Scientist: The site is built around a phenylalanine on one of the target's strands, beside a loop carrying a serine and a cysteine. The target is an adenylate/guanylate cyclase domain-containing protein from Burkholderiales, with this sequence: MDKRSAVVINGKSVSIEWTRSAERALVDRSRPLVVELELYFSCLVKKFVRFHDEPAGRAAVGVGDKLMLCFRSVTSTACTMEVAERLGRQPETELDTAASKQFAPKRVRLNFRGGRWQGEFWM

The starting design is a 64-residue minibinder: DKEEALRLLKFSFKLQVQEQLDKGDLKKAKEIGEKIYQNAVKVAGGDKNDEYVKEMEELKKKLN

Folding the sequences together gives this model.
Amino acid sequence: MDKRSAVVINGKSVSIEWTRSAERALVDRSRPLVVELELYFSCLVKKFVRFHDEPAGRAAVGVGDKLMLCFRSVTSTACTMEVAERLGRQPETELDTAASKQFAPKRVRLNFRGGRWQGEFWM
Amino acid sequence: DKEEALRLLKFSFKLQVQEQLDKGDLKKAKEIGEKIYQNAVKVAGGDKNDEYVKEMEELKKKLN
């Protein structure tokens, strides 16, 4: 049975779910898993999910004791399909306006399979 | 999700075009708006009757 919780990001309710295998992996950790969700705006829009063992200065919110969630909206002046598709990350400027506060994921899902974390989010 | 992607491309259009307009660079505003519009058409499978594609076309026309 999947675990479910909700947190507030940018004043909006964010639903988060994770599998039983993810729950077991979380329980085994000595530090919270940090899940970085990135919404990338250029001449296309992409979503990235990254996993870290510590916050490292990221603005993250706790989901219980073993899980933290961080959401970023970023943009790039390098507006090409090839660059955005080839690289997961580029020289980026974070959206640092009231407009960036309009975004939050609606739903996040996490899994742990084959020794690796997996994640997806929906706006 | 096609709807999600198109909705976010419309937001990207408004954000990036306005940034160039605020810098006074109308030529670059038109260029980036066109690129985003073409990507939206591609995401919509070429359907220029899609609601979000039409909205971006109207916004693009206002730059001219």
């Amino acid at each position: 049975m999947d675990k479910r919780s909700a947190v507030v990001i940018n004043g909006k309710s964010v639903s988060i779910e994770w599998t039983r295998s993810a729950e077991r992996a979380l329980v085994d950790r000595s530090r919270p898993l940090v899940v970085e969700l990135e919404l990338y705006f250029s001449c296309l829009v992409k979503k990235f999910v990254r996993f870290h063992d510590e916050p490292a200065g990221r603005a993250a919110v706790g989901v219980g004791d073993k899980l933290m969630l961080c959401f970023r909206s970023v943009t790039s002046t390098a507006c090409t399909m090839e660059v955005a598709e080839r690289l997961g990350r580029q020289p980026e400027t974070e959206l640092d306006t009231a407009a960036s506060k309009q975004f939050a994921p609606k739903r996040v899902r996490l899994n742990f399979r084959g020794g690796r974390w997996q994640g997806e989010f929906w706006m | 999700d096609k709807e999600e992607a198109l909705r976010l491309l419309k937001f990207s259009f408004k954000l990036q075009v306005q940034e160039q307009l605020d810098k006074g660079d109308l030529k670059k505003a038109k260029e980036i708006g066109e690129k985003i519009y073409q990507n939206a058409v591609k995401v919509a499978g070429g359907d220029k009757n899609d609601e979000y594609v039409k909205e971006m076309e109207e916004l693009k026309k206002k730059l001219n």

How does it sit?

Colleague: Its first helix lays Leu8, Phe11 and Ser12 against that phenylalanine, the target's Phe41, and Leu8 also reaches Leu39, Val45, Phe103 and Met123. Its second helix meets the target's Cys43 and Cys79. All the structures and binding outcomes here come from computation, and none has been measured.

Scientist: Take K62Q. The binder's Lys62, on the third helix, has no lasting contact with the target.

Colleague: Predicted binding is essentially unchanged. Gln62 is also away from the interface, which probably explains it, although the binder's Lys35 picks up a hydrogen bond to the backbone of the target's Cys79. The starting sequence remains the working design.

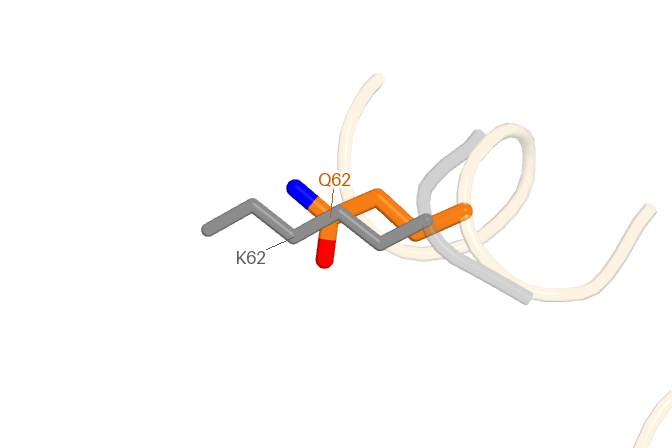
K62Q, with the old side chain gray and the new one orange; target residues, blue in the close-ups, are too distant to appear here. Only one of the repeated predictions is pictured each time, with dashes for its possible hydrogen bonds; only those that persist from model to model count as bonds in the text.

Scientist: What about I36V? Ile36, on the second helix, rests against the target's Cys43.

Colleague: The predicted effect is neutral, so Ile36 stays. Valine still touches Cys43, suggesting that the extra carbon of isoleucine is dispensable.

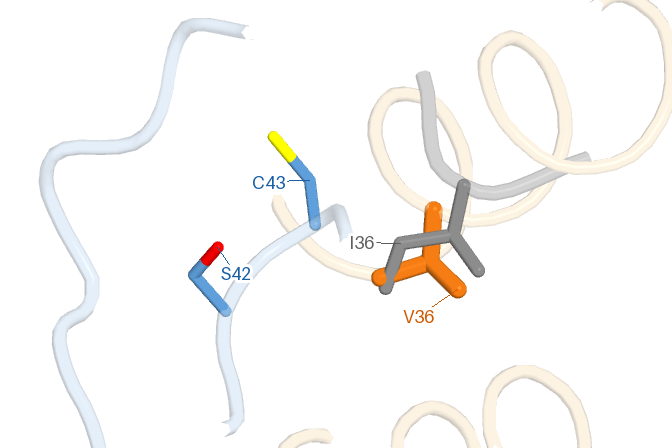
I36V beside the target's Ser42 and Cys43.

Scientist: And L15F with Q16D, on the first helix? Leu15 touches the target's Leu95, while Gln16 lies against Ser42 and hydrogen-bonds to its backbone.

Colleague: That variant is expected to be a much weaker binder and is dropped. It has no reliable placement on the target. The ring may crowd the interface, or the shorter, charged aspartate may be poorly suited to it, but the two swaps cannot be judged separately.

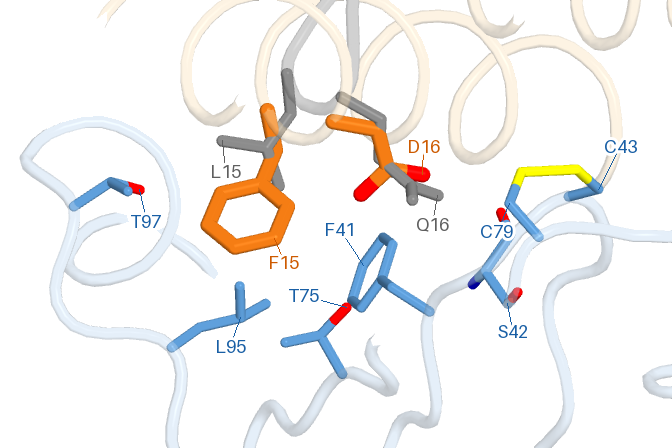
L15F and Q16D near the target's Phe41, Ser42, Cys43, Thr75 and Leu95.

Scientist: How does F11W fare? Phe11 sits against the target's Phe41 and Phe103.

Colleague: It is predicted to bind about as well, and is not adopted. Trp11 keeps Phe103 but loses Phe41. Meanwhile the binder's Leu15 reaches Phe103 and its Lys35 bonds to the Cys79 backbone, so gains may offset the loss.

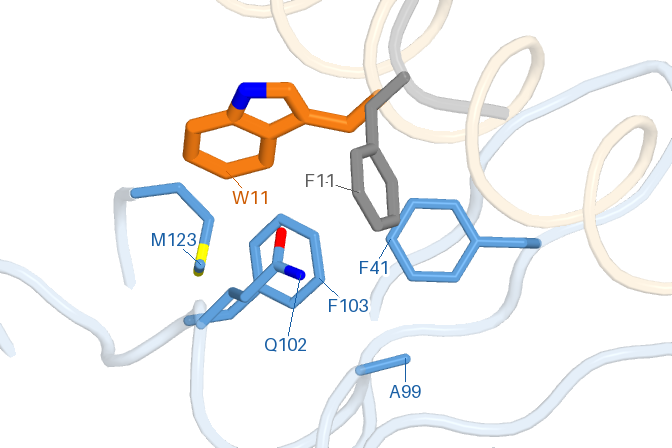
F11W among the target's Phe41, Ala99, Gln102, Phe103 and Met123.

Scientist: Consider R7Q. Arg7, on the first helix, hydrogen-bonds to the backbone of the target's Met123 and lies near Lys106, another positive charge.

Colleague: The swap is predicted to impair binding, so Arg7 stays. Removing a repulsion might seem helpful, but the variant's position on the target becomes uncertain. The Met123 bond may matter in this arrangement, though no dependable contacts confirm that.

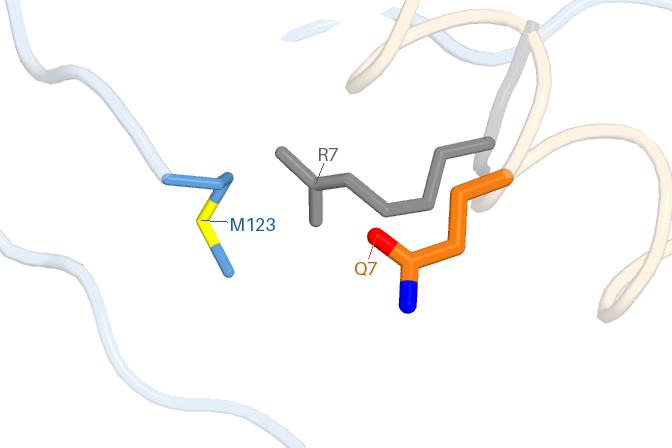
R7Q next to the target's Met123.

Scientist: What does I36A do to the spot where Ile36 meets the target's Cys43?

Colleague: The variant is predicted to bind worse and is set aside. No trustworthy pose emerges. Since valine is tolerated, a lone methyl group is probably too small to cover the cysteine.

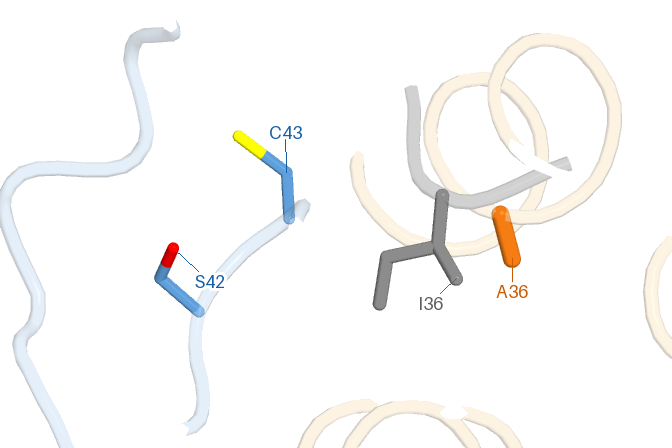
I36A, with the variant laid onto the earlier design's pose, near the target's Ser42 and Cys43.

Scientist: And N39L? Asn39, also on the second helix, hydrogen-bonds to the backbone of the target's Cys43.

Colleague: The predicted effect is negative, and Asn39 is retained. Again the complex cannot be placed with confidence. Leucine is similar in size but has no polar group, so it would likely leave that backbone without its partner.

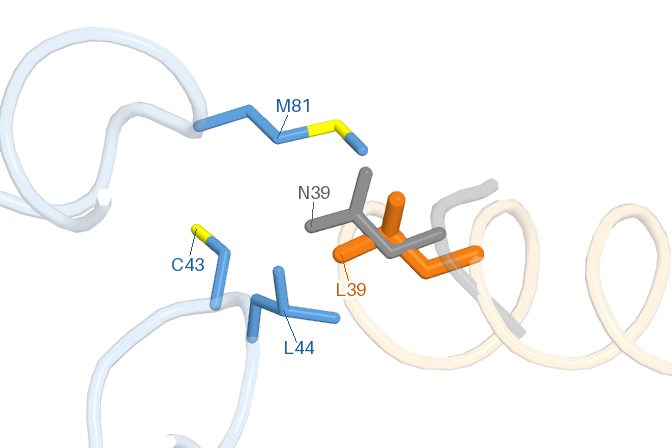
N39L by the target's Cys43, Leu44 and Met81.

Scientist: What happens with K35I? Lys35, on the same helix, only grazes the target's Cys43 and Cys79.

Colleague: Binding is expected to stay about level, and the working design keeps lysine. Ile35 does settle against Cys43, but more nonpolar contact at this edge apparently adds little.

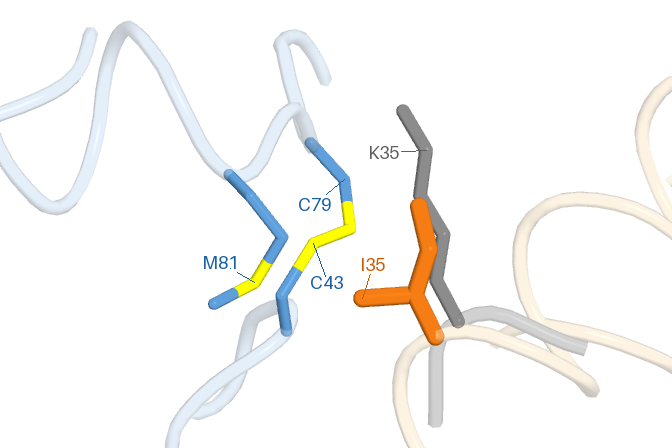
K35I near the target's Cys43, Cys79 and Met81.

Scientist: Now A5E. Ala5 is on the first helix and makes no consistent contact with the target.

Colleague: This is predicted to improve binding, and it enters the working design. Glu5 makes no consistent contact either, but other binder residues rearrange. Arg7 leaves the target's Lys106 for a hydrogen bond to Gln102 and contact with Phe103, and Leu15 reaches Thr75. Glu4 loses its salt bridge to the target's Lys47 and its bond to the Met123 backbone. Glutamate near a helix's N-terminus can stabilize it, so the benefit may be indirect.

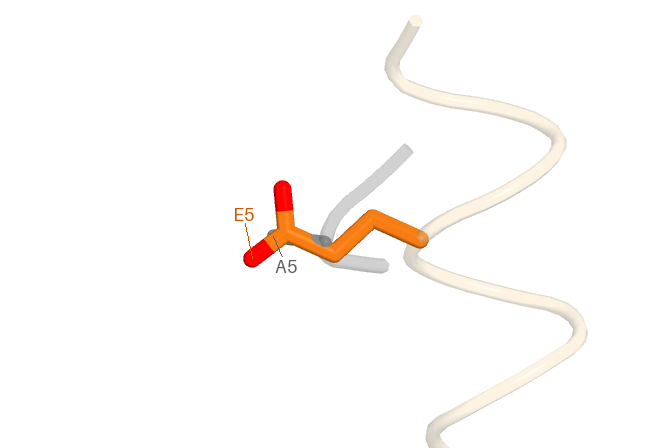
A5E, with no target residue close enough to be drawn.

Scientist: What of E19M? Glu19, farther along that helix, just brushes the target's Thr77.

Colleague: The variant is expected to be a stronger binder, so Met19 is carried forward. It lies against the target's Thr75, where a flexible nonpolar chain plausibly suits the threonine's methyl group better than a charge does. The binder's Glu4 and Arg7 revert to their earlier contacts and its Phe11 loses touch with Ser100, so Arg7's rearrangement seems unnecessary for a gain.

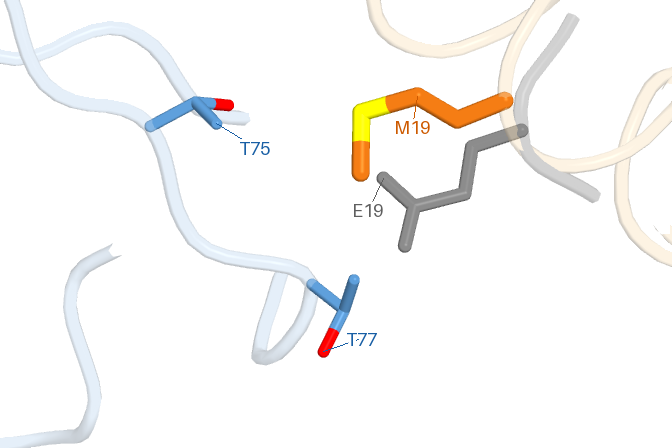
E19M alongside the target's Thr75 and Thr77.

Scientist: Suppose I32V and I36V come together. On the second helix, Ile32 touches the target's Cys79 and Ile36 its Cys43.

Colleague: The predicted effect is positive, and both join the working design. Val36 holds on to Cys43, while Val32 no longer makes steady contact, so the contacts don't explain the gain. I36V alone is neutral in the starting design, but I32V has no separate test, and the credit goes to the pair.

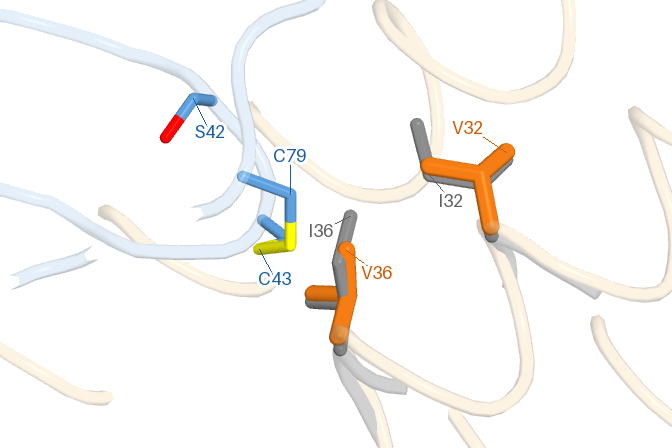
I32V and I36V facing the target's Ser42, Cys43 and Cys79.

Scientist: And L9Y? Leu9, on the first helix, leans on the target's Leu44 and Val45.

Colleague: That variant is predicted to bind better and becomes the working design. Tyr9 keeps both contacts and adds a hydrogen bond to the Val45 backbone. Tyrosine probably suits this strand because it offers a ring for the nonpolar side chains and a hydroxyl for the backbone. The binder's Arg7 returns to Gln102 and Phe103, its Phe11 regains Ser100, and its Glu4 again gives up the bonds to Lys47 and Met123.

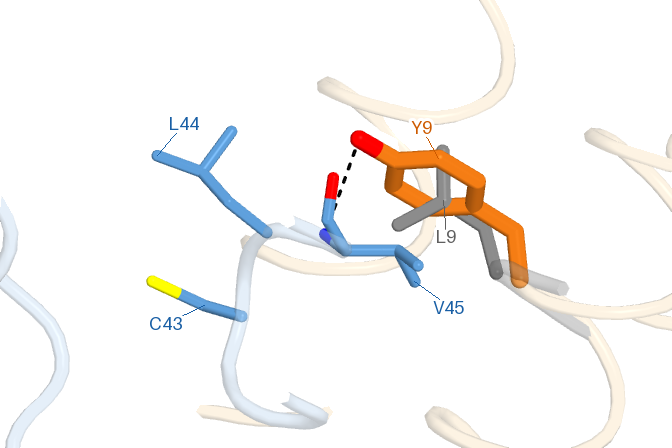
L9Y at the target's Cys43, Leu44 and Val45.

Scientist: How about Q16L? Gln16 now touches the target's Ser42 and hydrogen-bonds to Thr75 and the backbones of Phe41 and Ser76.

Colleague: There is little change in predicted binding, so Gln16 remains. Leu16 forfeits those bonds but nestles against Ser42 and Cys43. Nonpolar contact seems able to compensate, especially as buried hydrogen bonds partly just replace those made with water.

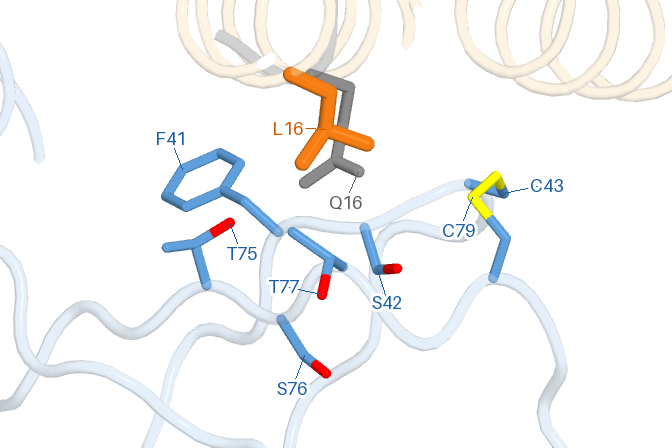
Q16L surrounded by the target's Phe41, Ser42, Cys43, Thr75 and Ser76.

Scientist: Take S12W. Ser12 sits against the target's Phe41 and hydrogen-bonds to the Ser42 backbone.

Colleague: It is predicted to impair binding severely and is discarded. No convincing pose is found. The helix passes close to the target here, so tryptophan probably has no room, besides removing the serine's hydroxyl.

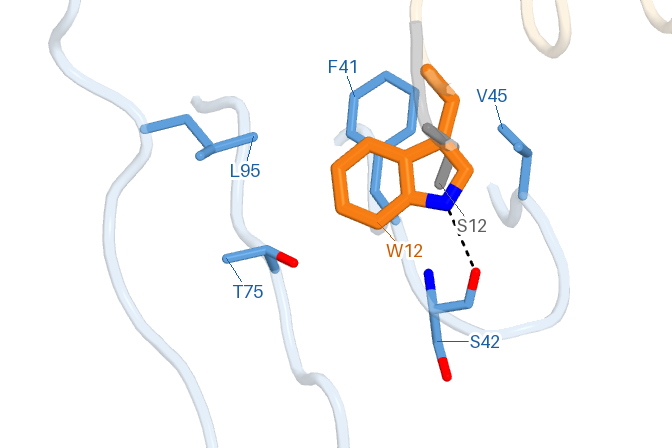
S12W near the target's Phe41, Ser42, Val45, Thr75 and Leu95.

Scientist: What about Y9D, replacing the tyrosine that covers the target's Leu44 and Val45 and bonds to the Val45 backbone?

Colleague: The predicted effect is strongly negative, and Tyr9 stays. Asp9 scarcely reaches Val45, and the binder's Asn39 loses its bond to the Cys43 backbone. A short, charged side chain presumably cannot cover a patch that both leucine and tyrosine can.

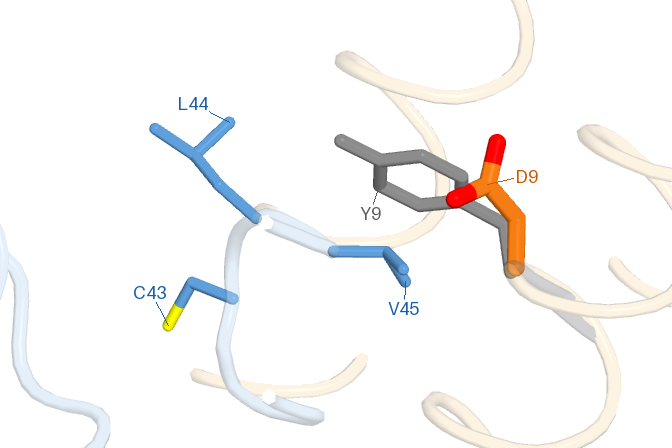
Y9D opposite the target's Cys43, Leu44 and Val45.

Scientist: And V36M, where Val36 contacts the target's Cys43?

Colleague: The variant is predicted to bind far worse, so valine is kept. Met36 touches both Cys43 and Cys79, yet the binder's Leu8 loses the target's Leu39. The longer chain may nudge the binder out of its seat. Taken with alanine, isoleucine and valine, this suggests a space suited to a compact, branched side chain.

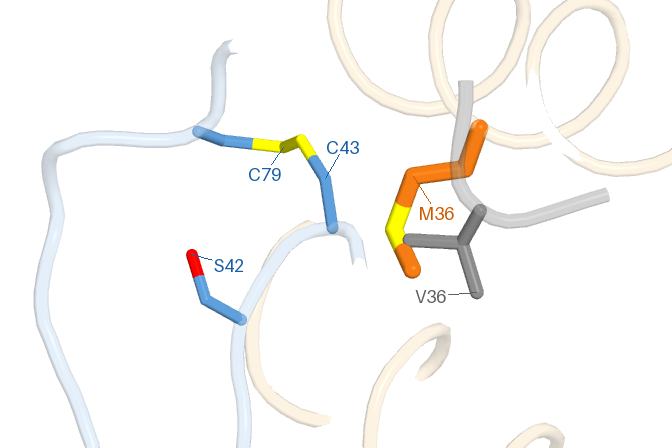
V36M by the target's Ser42, Cys43 and Cys79.

Scientist: What does R7N do? Arg7 currently hydrogen-bonds to the target's Gln102 and rests on Phe103.

Colleague: Predicted binding holds about steady, and the swap is not taken up. Asn7 only skims Phe103, but the binder's Glu4 forms a salt bridge with the target's Lys106, which may compensate. Since R7Q is unfavorable in the starting design, arginine's value may depend on its surroundings.

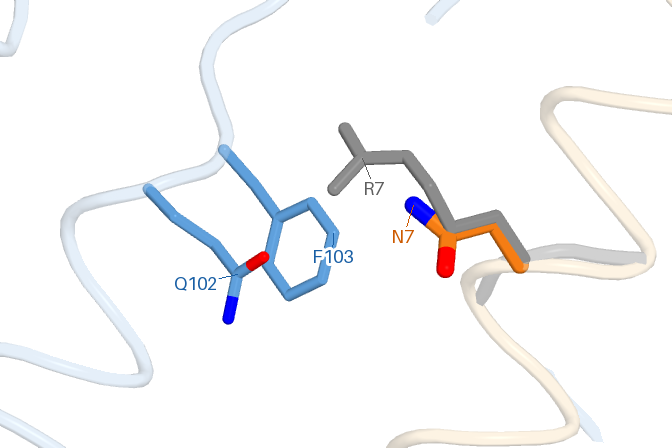
R7N near the target's Gln102 and Phe103.

Scientist: And F11L with K35H? Phe11 contacts the target's Phe41, Ala99, Ser100 and Phe103, and Lys35 touches its Cys79.

Colleague: This variant is expected to be a far weaker binder and is left behind. The pose shifts, and Leu11 retains only Phe41 and Phe103. His35 touches Cys43 and Cys79 and bonds to the Cys79 backbone. The binder's Arg7 loses Gln102 and Phe103, while its Glu4 trades packing on Met123 for a backbone bond there, a salt bridge with Lys47 and contact with Trp122. Losing the aromatic ring could be responsible, but neither swap is tested alone.

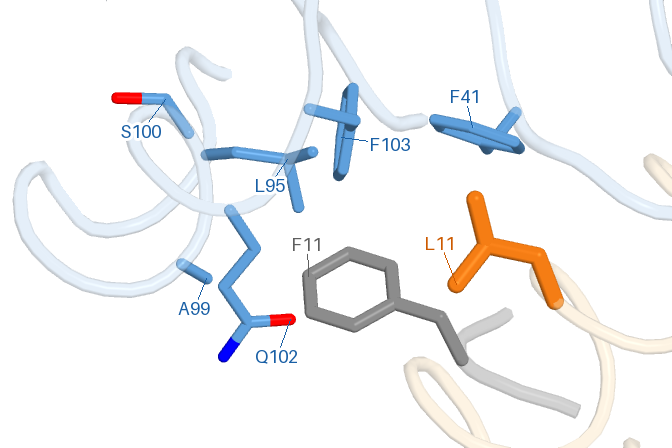
F11L among the target's Phe41, Leu95, Ala99, Ser100, Gln102 and Phe103.

Scientist: Which design comes out best overall?

Colleague: The one carrying A5E, L9Y, E19M, I32V and I36V. It is predicted to bind far better than the start, with a confidently modelled interface. Its sequence is: DKEEELRLYKFSFKLQVQMQLDKGDLKKAKEVGEKVYQNAVKVAGGDKNDEYVKEMEELKKKLN

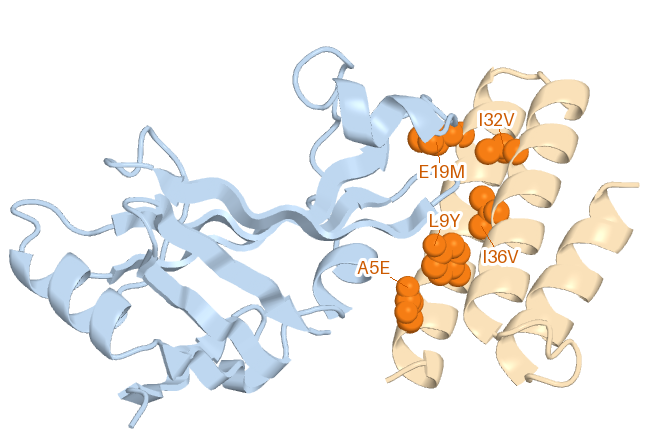
The whole final complex, with the target pale blue, the binder pale orange and the side chains that differ from the start as orange spheres.

Scientist: So what does this target want from a binder?

Colleague: The predictions favor a nonpolar face on the first helix, with polar groups placed to meet the target's backbone. Leu8, never varied, and an aromatic residue at 11 cover the region around the target's Phe41 and Phe103. Tyrosine at 9 serves Leu44 and Val45, a small serine at 12 meets the Ser42 backbone, and Leu15 lies on Thr75 and Leu95. Position 16 accepts glutamine or leucine. On the second helix, the target's Cys43 is best met by valine or isoleucine at 36 and a hydrogen-bonding asparagine at 39. Glu5, Met19 and the pairing of Val32 with Val36 are also favored, for less certain reasons.

The predictions argue against bulk at 12, aspartate at 9, alanine or methionine at 36, leucine at 39, and the pairs L15F with Q16D and F11L with K35H. Position 7 calls for caution. Added contacts are no guarantee of better predicted binding, so each side chain should fit its space without displacing the rest of the interface.